Student: A tyrosine on one of the target's helices meets two different loops of the binder. The target is a ribbon-helix-helix domain-containing protein from Alphaproteobacteria, and the binder is a nanobody.

Target sequence: MNRPLKRSFRIRGHRTSLSLEEPFWEALREIADSENKTLAGLVAEIDAKRNATASGLSGAIRVFILDHYRRRYRDDM

Starting nanobody: DVQLQASGGGSVQAGGSLRLSCVASQNIKPMPIVGWYRQVPGSQRERVALIIIVLAEYAGSVEGRFTISRDNAKNSIYLQMNNLKPEDSAVYYCRAAKNSPYWGQGTQVTVSS

Predicted structure:
């Protein structure tokens, strides 16, 4: 069972907490490494690009990860 | 290299069920995308079901009837197919991907009316 795991980051001077299931943490770390970014840096980018009125940052990150792999899958075709 | 071995195909009457299995030669835990595709002769291979990270997605024609699952401990990917229809007849291929895709050899499913 994949329960969400909480981790805290400092983003633009603020402490921000995220809860993601371990497979999502692993995927986010892998994406960050492939783009030569820190995990916190990638999270900050995602946070900066999301709609200010949208729901939580954790949800935005899950969508980012899924979209990242959906694009790679289409490129394989 | 990862080798995928698909099995579980066969002949069944409409309304019946089959369970396809796909066993990988290596650990598939690090593979974020797994799925099942199908192809009839003369047509493009079509996507049937995927798991992306933990989320399952299905072709509309099979939603509610088919269930994809993965068991990382057994290095296996499954497709439970219920309420089979003649139009589900095809060769079914499993796929696992991270940086590059790996394909199974296919298993034939034949549904008679």
């Amino acid at each position: 069972m994949n329960r969400p795991l909480k981790r805290s980051f400092r983003i633009r001077g603020h402490r921000t907490s995220l809860s993601l299931e371990e497979p999502f943490w692993e995927a986010l770390r892998e994406i960050a490494d492939s783009e030569n970014k820190t995990l916190a840096g990638l999270v900050a980018e995602i946070d900066a690009k999301r709609n200010a009125t949208a729901s939580g940052l954790s949800g935005a990150i899950r969508v980012f990860i899924l979209d990242h792999y959906r694009r790679r899958y289409r490129d394989d075709m | 290299d990862v080798q995928l071995q698909a099995s579980g195909g066969g002949s069944v009457q409409a309304g019946g069920s089959l369970r396809l299995s796909c066993v990988a030669s290596q650990n598939i835990k690090p593979m974020p995308i797994v799925g099942w595709y199908r192809q009839v002769p003369g047509s493009q291979r079509e996507r049937v079901a995927l798991i992306i990270i933990v989320l399952a997605e299905y072709a509309g024609s099979v939603e509610g009837r088919f269930t994809i699952s993965r068991d990382n401990a057994k290095n296996s990917i499954y497709l439970q197919m219920n309420n089979l229809k003649p139009e589900d007849s095809a060769v079914y291929y499993c796929r696992a991907a991270k940086n590059s895709p790996y394909w199974g050899q296919g298993t034939q499913v034949t549904v008679s009316s």

Tutor: That is target Tyr69, which touches binder Pro32 and Ile33 in CDR1 and Ile53 in CDR2. Numbering runs sequentially along each chain, with no antibody scheme. All structures and binding effects here are computed predictions, not laboratory measurements.

Student: The first trial is R95G in the binder's CDR3, where Arg95 forms a salt bridge with target Asp76. Is that bad news for binding?

Tutor: No, predicted binding is about the same, and the starting design stays. Glycine makes no steady contact, which suggests the bridge adds little here.

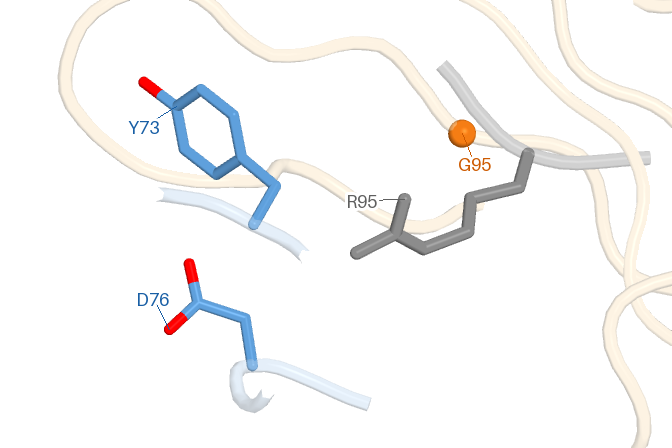
R95G beside target Tyr73 and Asp76, with the old side chain gray, the new one orange and target residues blue. Each close-up shows one of several predicted models, with close polar atoms joined by dashes; some don't hold up in repeat predictions, and the text doesn't count them.

Student: In CDR2, Ile52 rests on target Leu66 and Arg70, and Ile53 on target Pro23, Phe24, Ile65 and Tyr69. Does I52Y+I53F retain less affinity than the best design so far?

Tutor: Yes, it is predicted to retain less. No reliable binding arrangement emerges. The rings may be too bulky, though this trial cannot separate their effects.

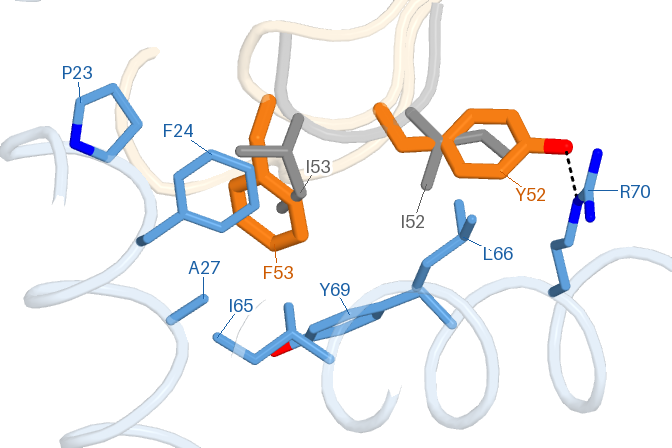
I52Y+I53F with target Pro23, Phe24, Leu66, Tyr69 and Arg70.

Student: Does binding rise after I53R alone, at that same contact with target Pro23 and Phe24?

Tutor: No, predicted binding falls, and the nanobody's placement is uncertain. A long, charged side chain probably suits this nonpolar patch poorly.

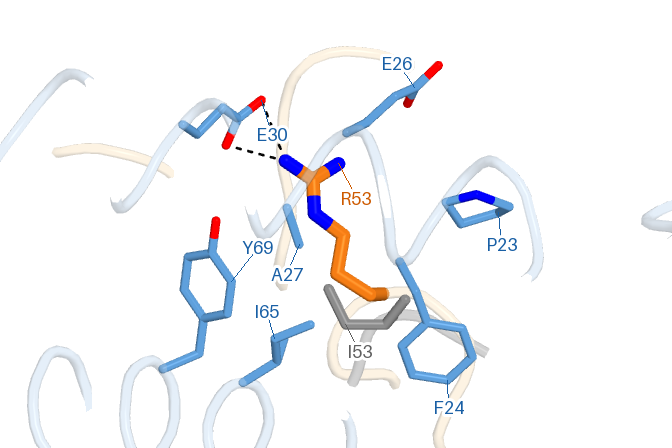
I53R with target Pro23, Phe24, Ile65 and Tyr69.

Student: Binder Leu55 in CDR2 leans on target Leu66. Is L55F bad news?

Tutor: No, the prediction is neutral, and the mutation is not kept. Phenylalanine only grazes Leu66, and binder Ile52 loses contact with target Arg70. The extra bulk seems to buy nothing.

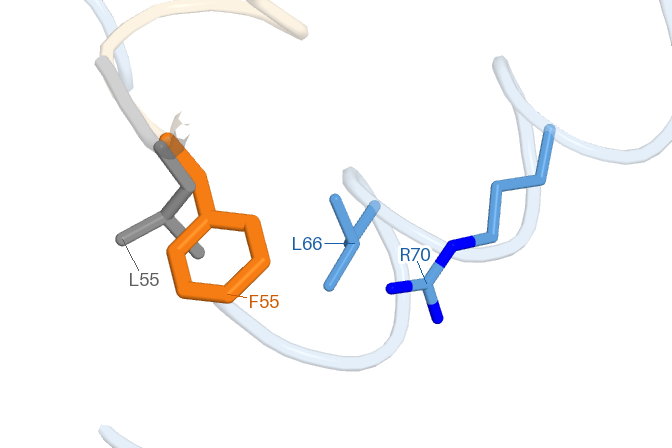
L55F with target Leu66 and Arg70.

Student: I53T+P101F changes the isoleucine on the nonpolar patch and a CDR3 proline lying against target Asp76. Does this variant retain less affinity?

Tutor: Yes, its computed affinity is lower, with no dependable structure to inspect. Threonine's hydroxyl may be costly to bury, but the new phenylalanine could also be responsible.

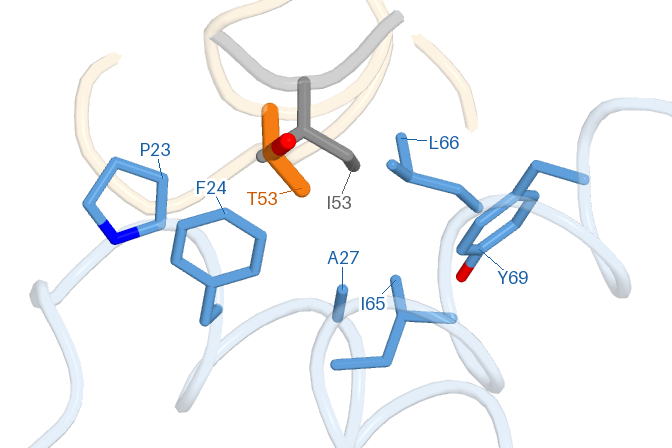
I53T with target Pro23, Phe24, Ile65 and Tyr69.

Student: I53L+E57K alters that isoleucine again, along with CDR2's Glu57, which forms a salt bridge with target Arg70. Does binding rise?

Tutor: No, it is predicted to fall, and the contacts are uncertain. Lysine would put a positive charge near Arg70, while leucine branches differently from isoleucine. Either could hurt.

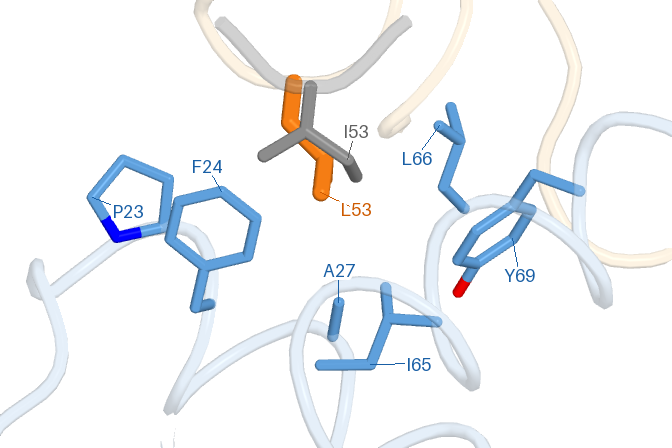
I53L with target Pro23, Phe24, Leu66 and Tyr69.

Student: Is E57N by itself bad news, given that glutamate's bridge to target Arg70?

Tutor: Yes, modelled binding suffers, and the nanobody finds no convincing placement. Asparagine is shorter and neutral, so the position probably needs glutamate's charge, its reach or both.

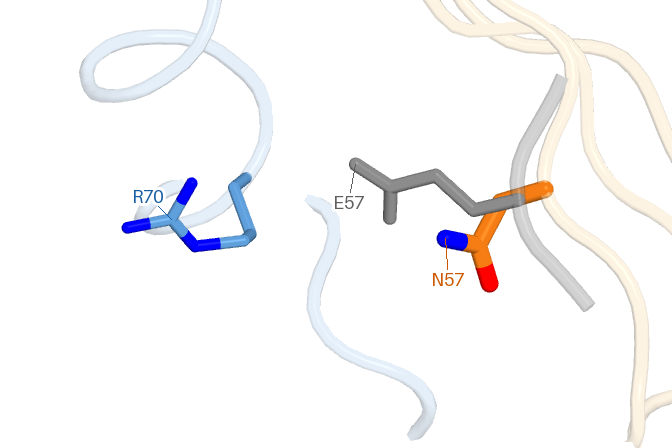
E57N with target Arg70.

Student: CDR3's Lys98 has a salt bridge too, with target Glu30. Does K98H retain less affinity?

Tutor: No, it is expected to retain about the same, so the starting design stays. The bridge gives way to a backbone hydrogen bond with target Tyr73, perhaps an even trade.

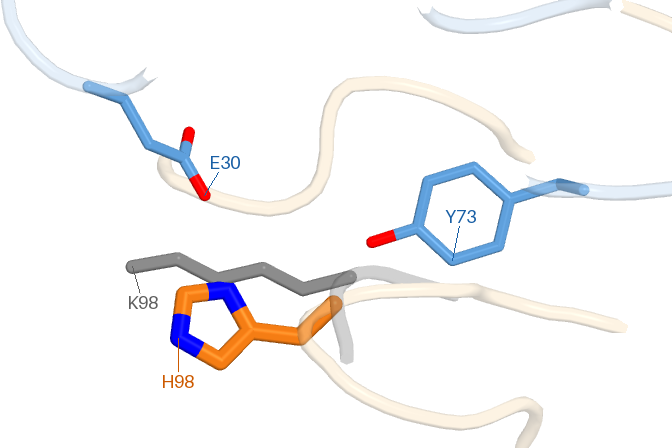
K98H with target Glu30 and Tyr73.

Student: Does binding rise after I52F, where the isoleucine meets target Leu66 and Arg70?

Tutor: No, predicted binding falls, leaving no trustworthy contacts. Both variants with a ring here fare worse, which suggests that space is limited.

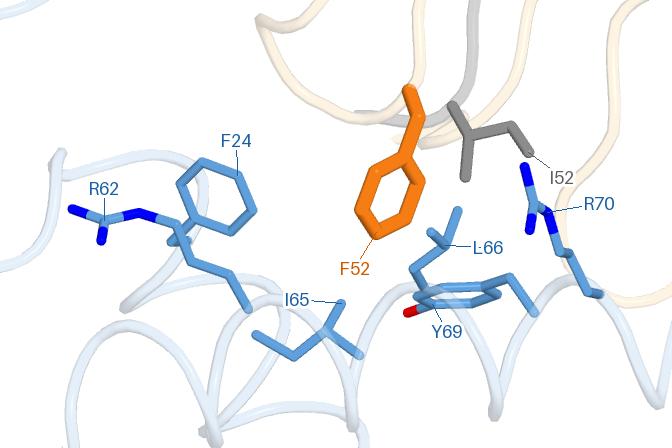
I52F with target Phe24, Leu66, Tyr69 and Arg70.

Student: In CDR1, Ile33 sits against target Tyr69 and Tyr73. Is I33F bad news for binding?

Tutor: No, good news: predicted binding rises greatly, and this becomes the best design so far. Phe33 keeps both tyrosines and reaches target Arg74. The binder's framework joins in, with its Tyr37 hydrogen bonding to the backbone of target Tyr73 and Arg74, and its Arg45 touching target Met77. Binder Asn99 loses a hydrogen bond to target Arg72. The broad ring likely fills the space along the helix better and settles the framework against it.

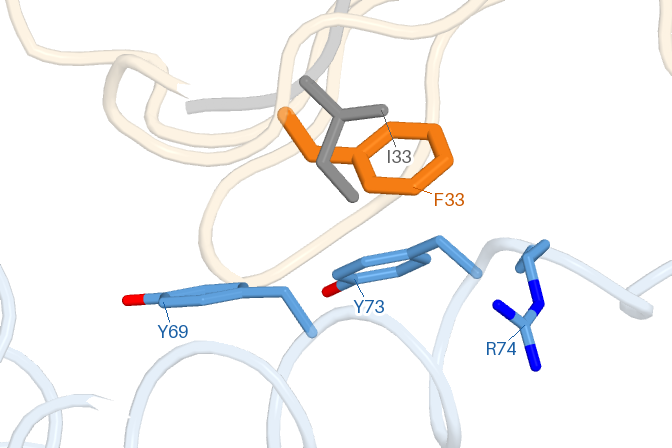
I33F with target Tyr69, Tyr73 and Arg74.

Student: With Phe33 in place, binder Lys98 touches target Glu30 and makes a backbone hydrogen bond with target Tyr73. Does K98S retain less affinity?

Tutor: No, it is predicted to hold more, and K98S is carried forward. Serine keeps the backbone bond and hydrogen bonds to Glu30. A short polar side chain may be easier to fix in place than a flexible lysine.

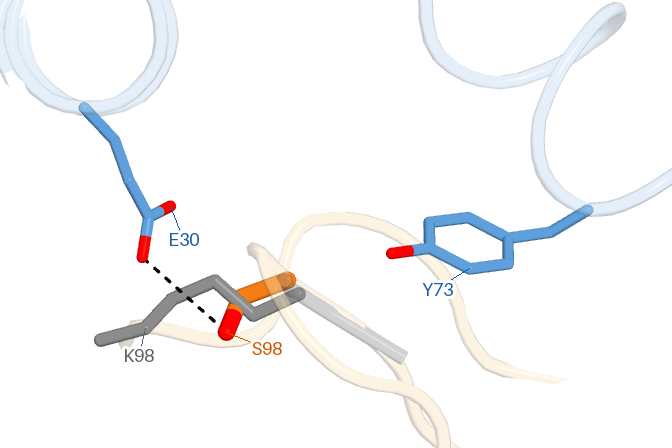
K98S with target Glu30 and Tyr73.

Student: CDR2's Val54 lies on target Pro23 and Phe24. CDR3's Asn99 touches target Glu30 and has a backbone hydrogen bond with target Tyr73. Does binding rise after V54I+N99K?

Tutor: No, it falls sharply in the prediction. Ile54 keeps valine's partners, but Lys99 only brushes target Glu30, Arg72 and Tyr73. Binder Phe33 and Arg47 lose target Arg74, and binder Tyr37 loses its bond to Tyr73. New contacts from binder Arg95 and Ser98 apparently cannot compensate. The local losses make lysine the likelier cause, though the mutations come together.

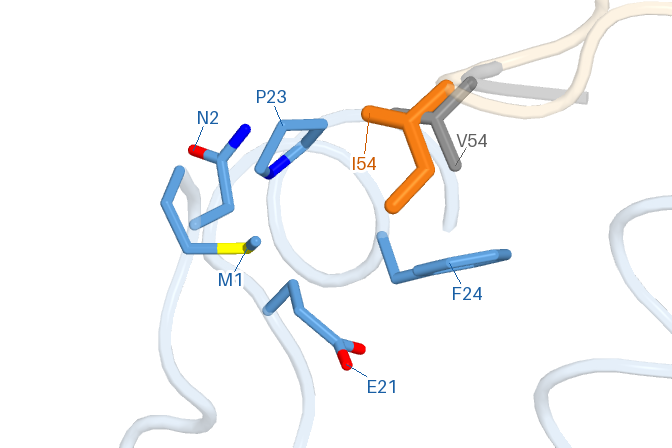
V54I with target Asn2, Glu21, Pro23 and Phe24.

Student: Binder Pro101 now rests on target Tyr73. Is P101L bad news?

Tutor: Yes, computed binding suffers. Leucine only skims target Tyr73 and Asp76, and binder Asn99 loses its backbone bond with Tyr73. Proline's rigidity may help shape CDR3.

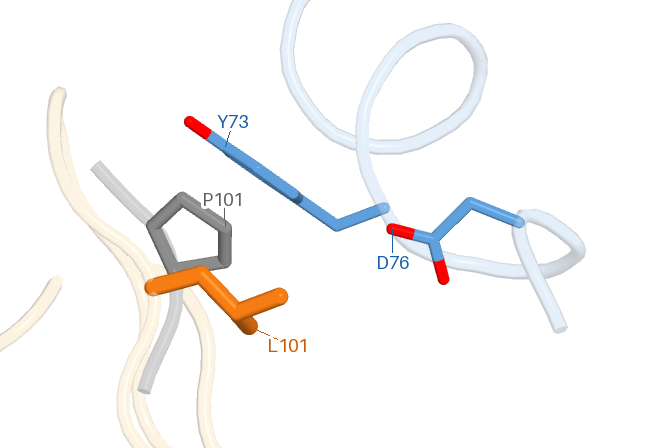
P101L with target Tyr73 and Asp76.

Student: Binder Glu57 now bridges to both target Arg70 and Arg74. Does E57Y retain less affinity than the best design so far?

Tutor: Yes, far less by prediction, with no reliable docked arrangement. Tyrosine is long but uncharged, which strengthens the inference that these arginines need a negative partner.

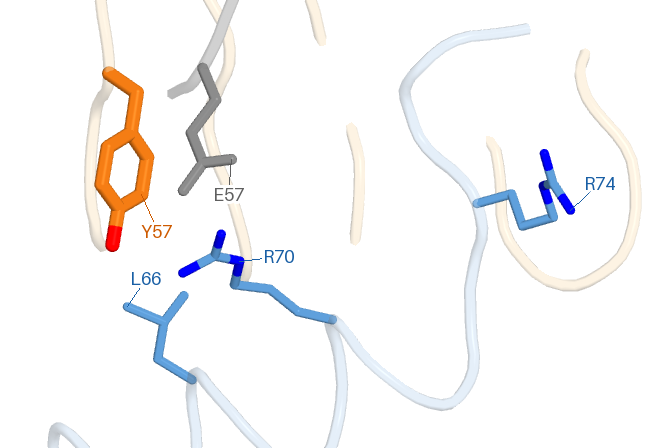
E57Y with target Leu66, Arg70 and Arg74.

Student: Binder Ile53 currently touches target Pro23, Phe24, Ile65, Leu66 and Tyr69, and binder Val54 shares the first two. Does binding rise after I53V+V54I?

Tutor: Yes, predicted binding rises, and both mutations are kept. Val53 holds Pro23, Phe24 and Leu66, while Ile54 keeps its partners and adds target Asn2 and Glu21. Moving bulk one position along may improve the fit while both side chains stay nonpolar and beta-branched. Neither mutation earns the credit alone.

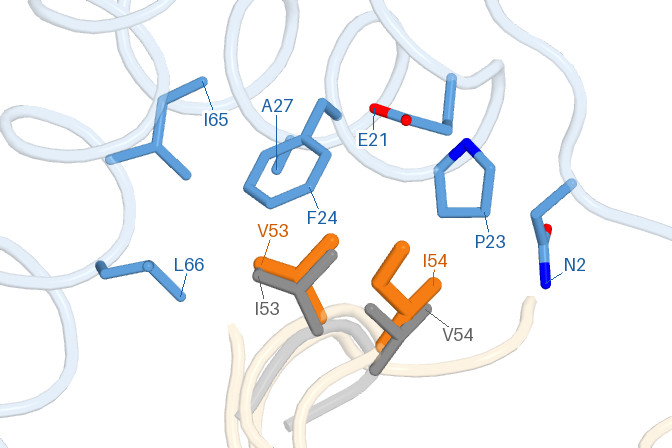
I53V+V54I with target Asn2, Glu21, Pro23, Phe24 and Leu66.

Student: CDR1's Pro32 meets target Ala27 and Tyr69, and CDR3's Pro101 still meets target Tyr73. Is P32H+P101D bad news?

Tutor: No, modelled binding is about level, and the pair is not adopted. Both positions keep their partners, and His32 adds target Glu26. Elsewhere, gains at target Glu30 and Arg70 may offset lost hydrogen bonds to Tyr73 and a lost contact with target Arg74.

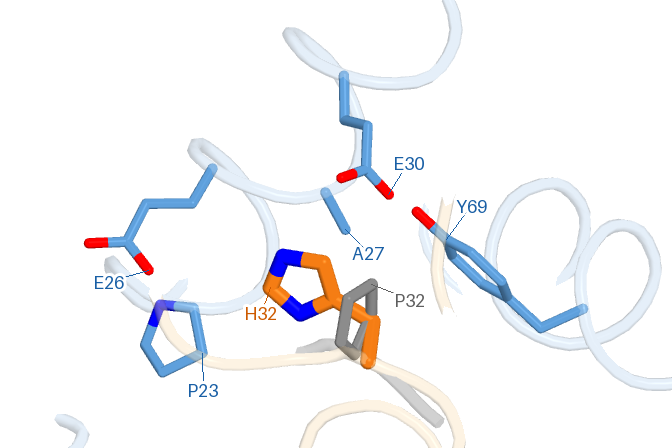
P32H with target Glu26, Ala27 and Tyr69.

Student: Binder Leu55 lies against target Leu66, while CDR3's Ser100 hardly reaches target Tyr73. Does L55V+S100G retain less affinity?

Tutor: Yes, it is predicted to retain less. Val55 still meets Leu66, and Gly100 grazes target Asp76, which binder Arg95 now touches too. However, binder Phe33, Tyr37 and Arg45 lose their links to target Arg74, Tyr73 and Met77, respectively. A shorter side chain or a looser loop might shift the whole binding face.

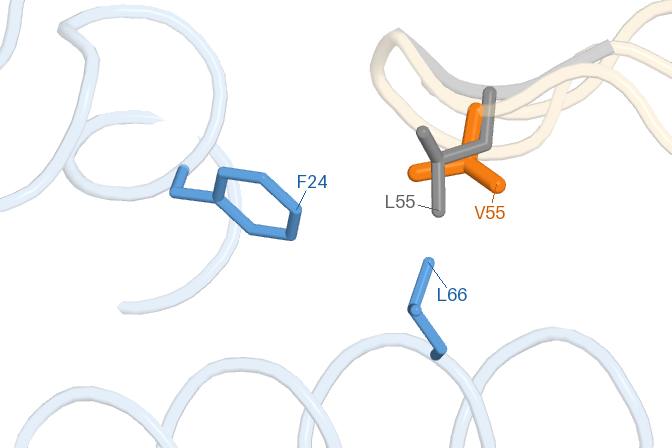
L55V with target Phe24 and Leu66.

Student: Which design comes out best overall?

Tutor: The one carrying I33F+I53V+V54I+K98S. It is predicted to bind far better than the start, and its interface is modelled with confidence.

Final nanobody: DVQLQASGGGSVQAGGSLRLSCVASQNIKPMPFVGWYRQVPGSQRERVALIIVILAEYAGSVEGRFTISRDNAKNSIYLQMNNLKPEDSAVYYCRAASNSPYWGQGTQVTVSS

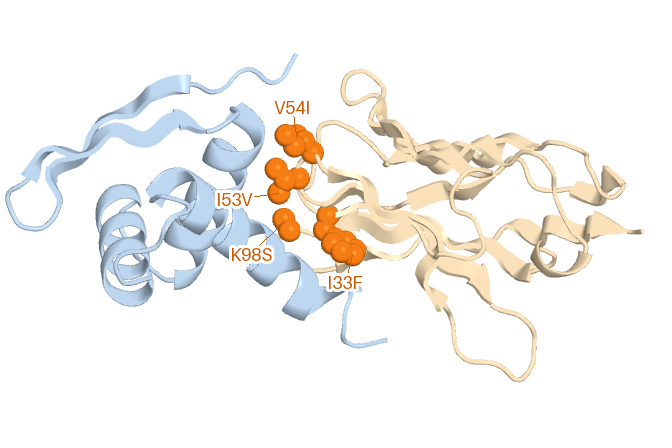
The whole final complex, with the target pale blue, the binder pale orange and the side chains that differ from the start as orange spheres.

Student: So what does this target want from a binder?

Tutor: The predictions favor phenylalanine at binder position 33, against target Tyr69, Tyr73 and Arg74, and glutamate at binder position 57, facing target Arg70 and Arg74. Salt bridges are not all equal, since the starting ones from binder Arg95 and Lys98 appear dispensable.

In CDR2 they favor branched nonpolar side chains, with Ile52, Val53, Ile54 and Leu55 covering the target's Pro23, Phe24 and Leu66. In CDR3 they favor a small polar Ser98, with Asn99 and Pro101 retained around target Tyr73. Serine's bond to target Glu30 is absent from the final model, so that bond may not explain its benefit. The framework takes part too, with binder Tyr37, Arg45 and Trp103 meeting target Met77.

On the binder, the predictions argue against rings at 52, arginine at 53, losing the acid at 57 and leucine at 101. Lysine at 99 is suspect, though it appears only alongside another mutation.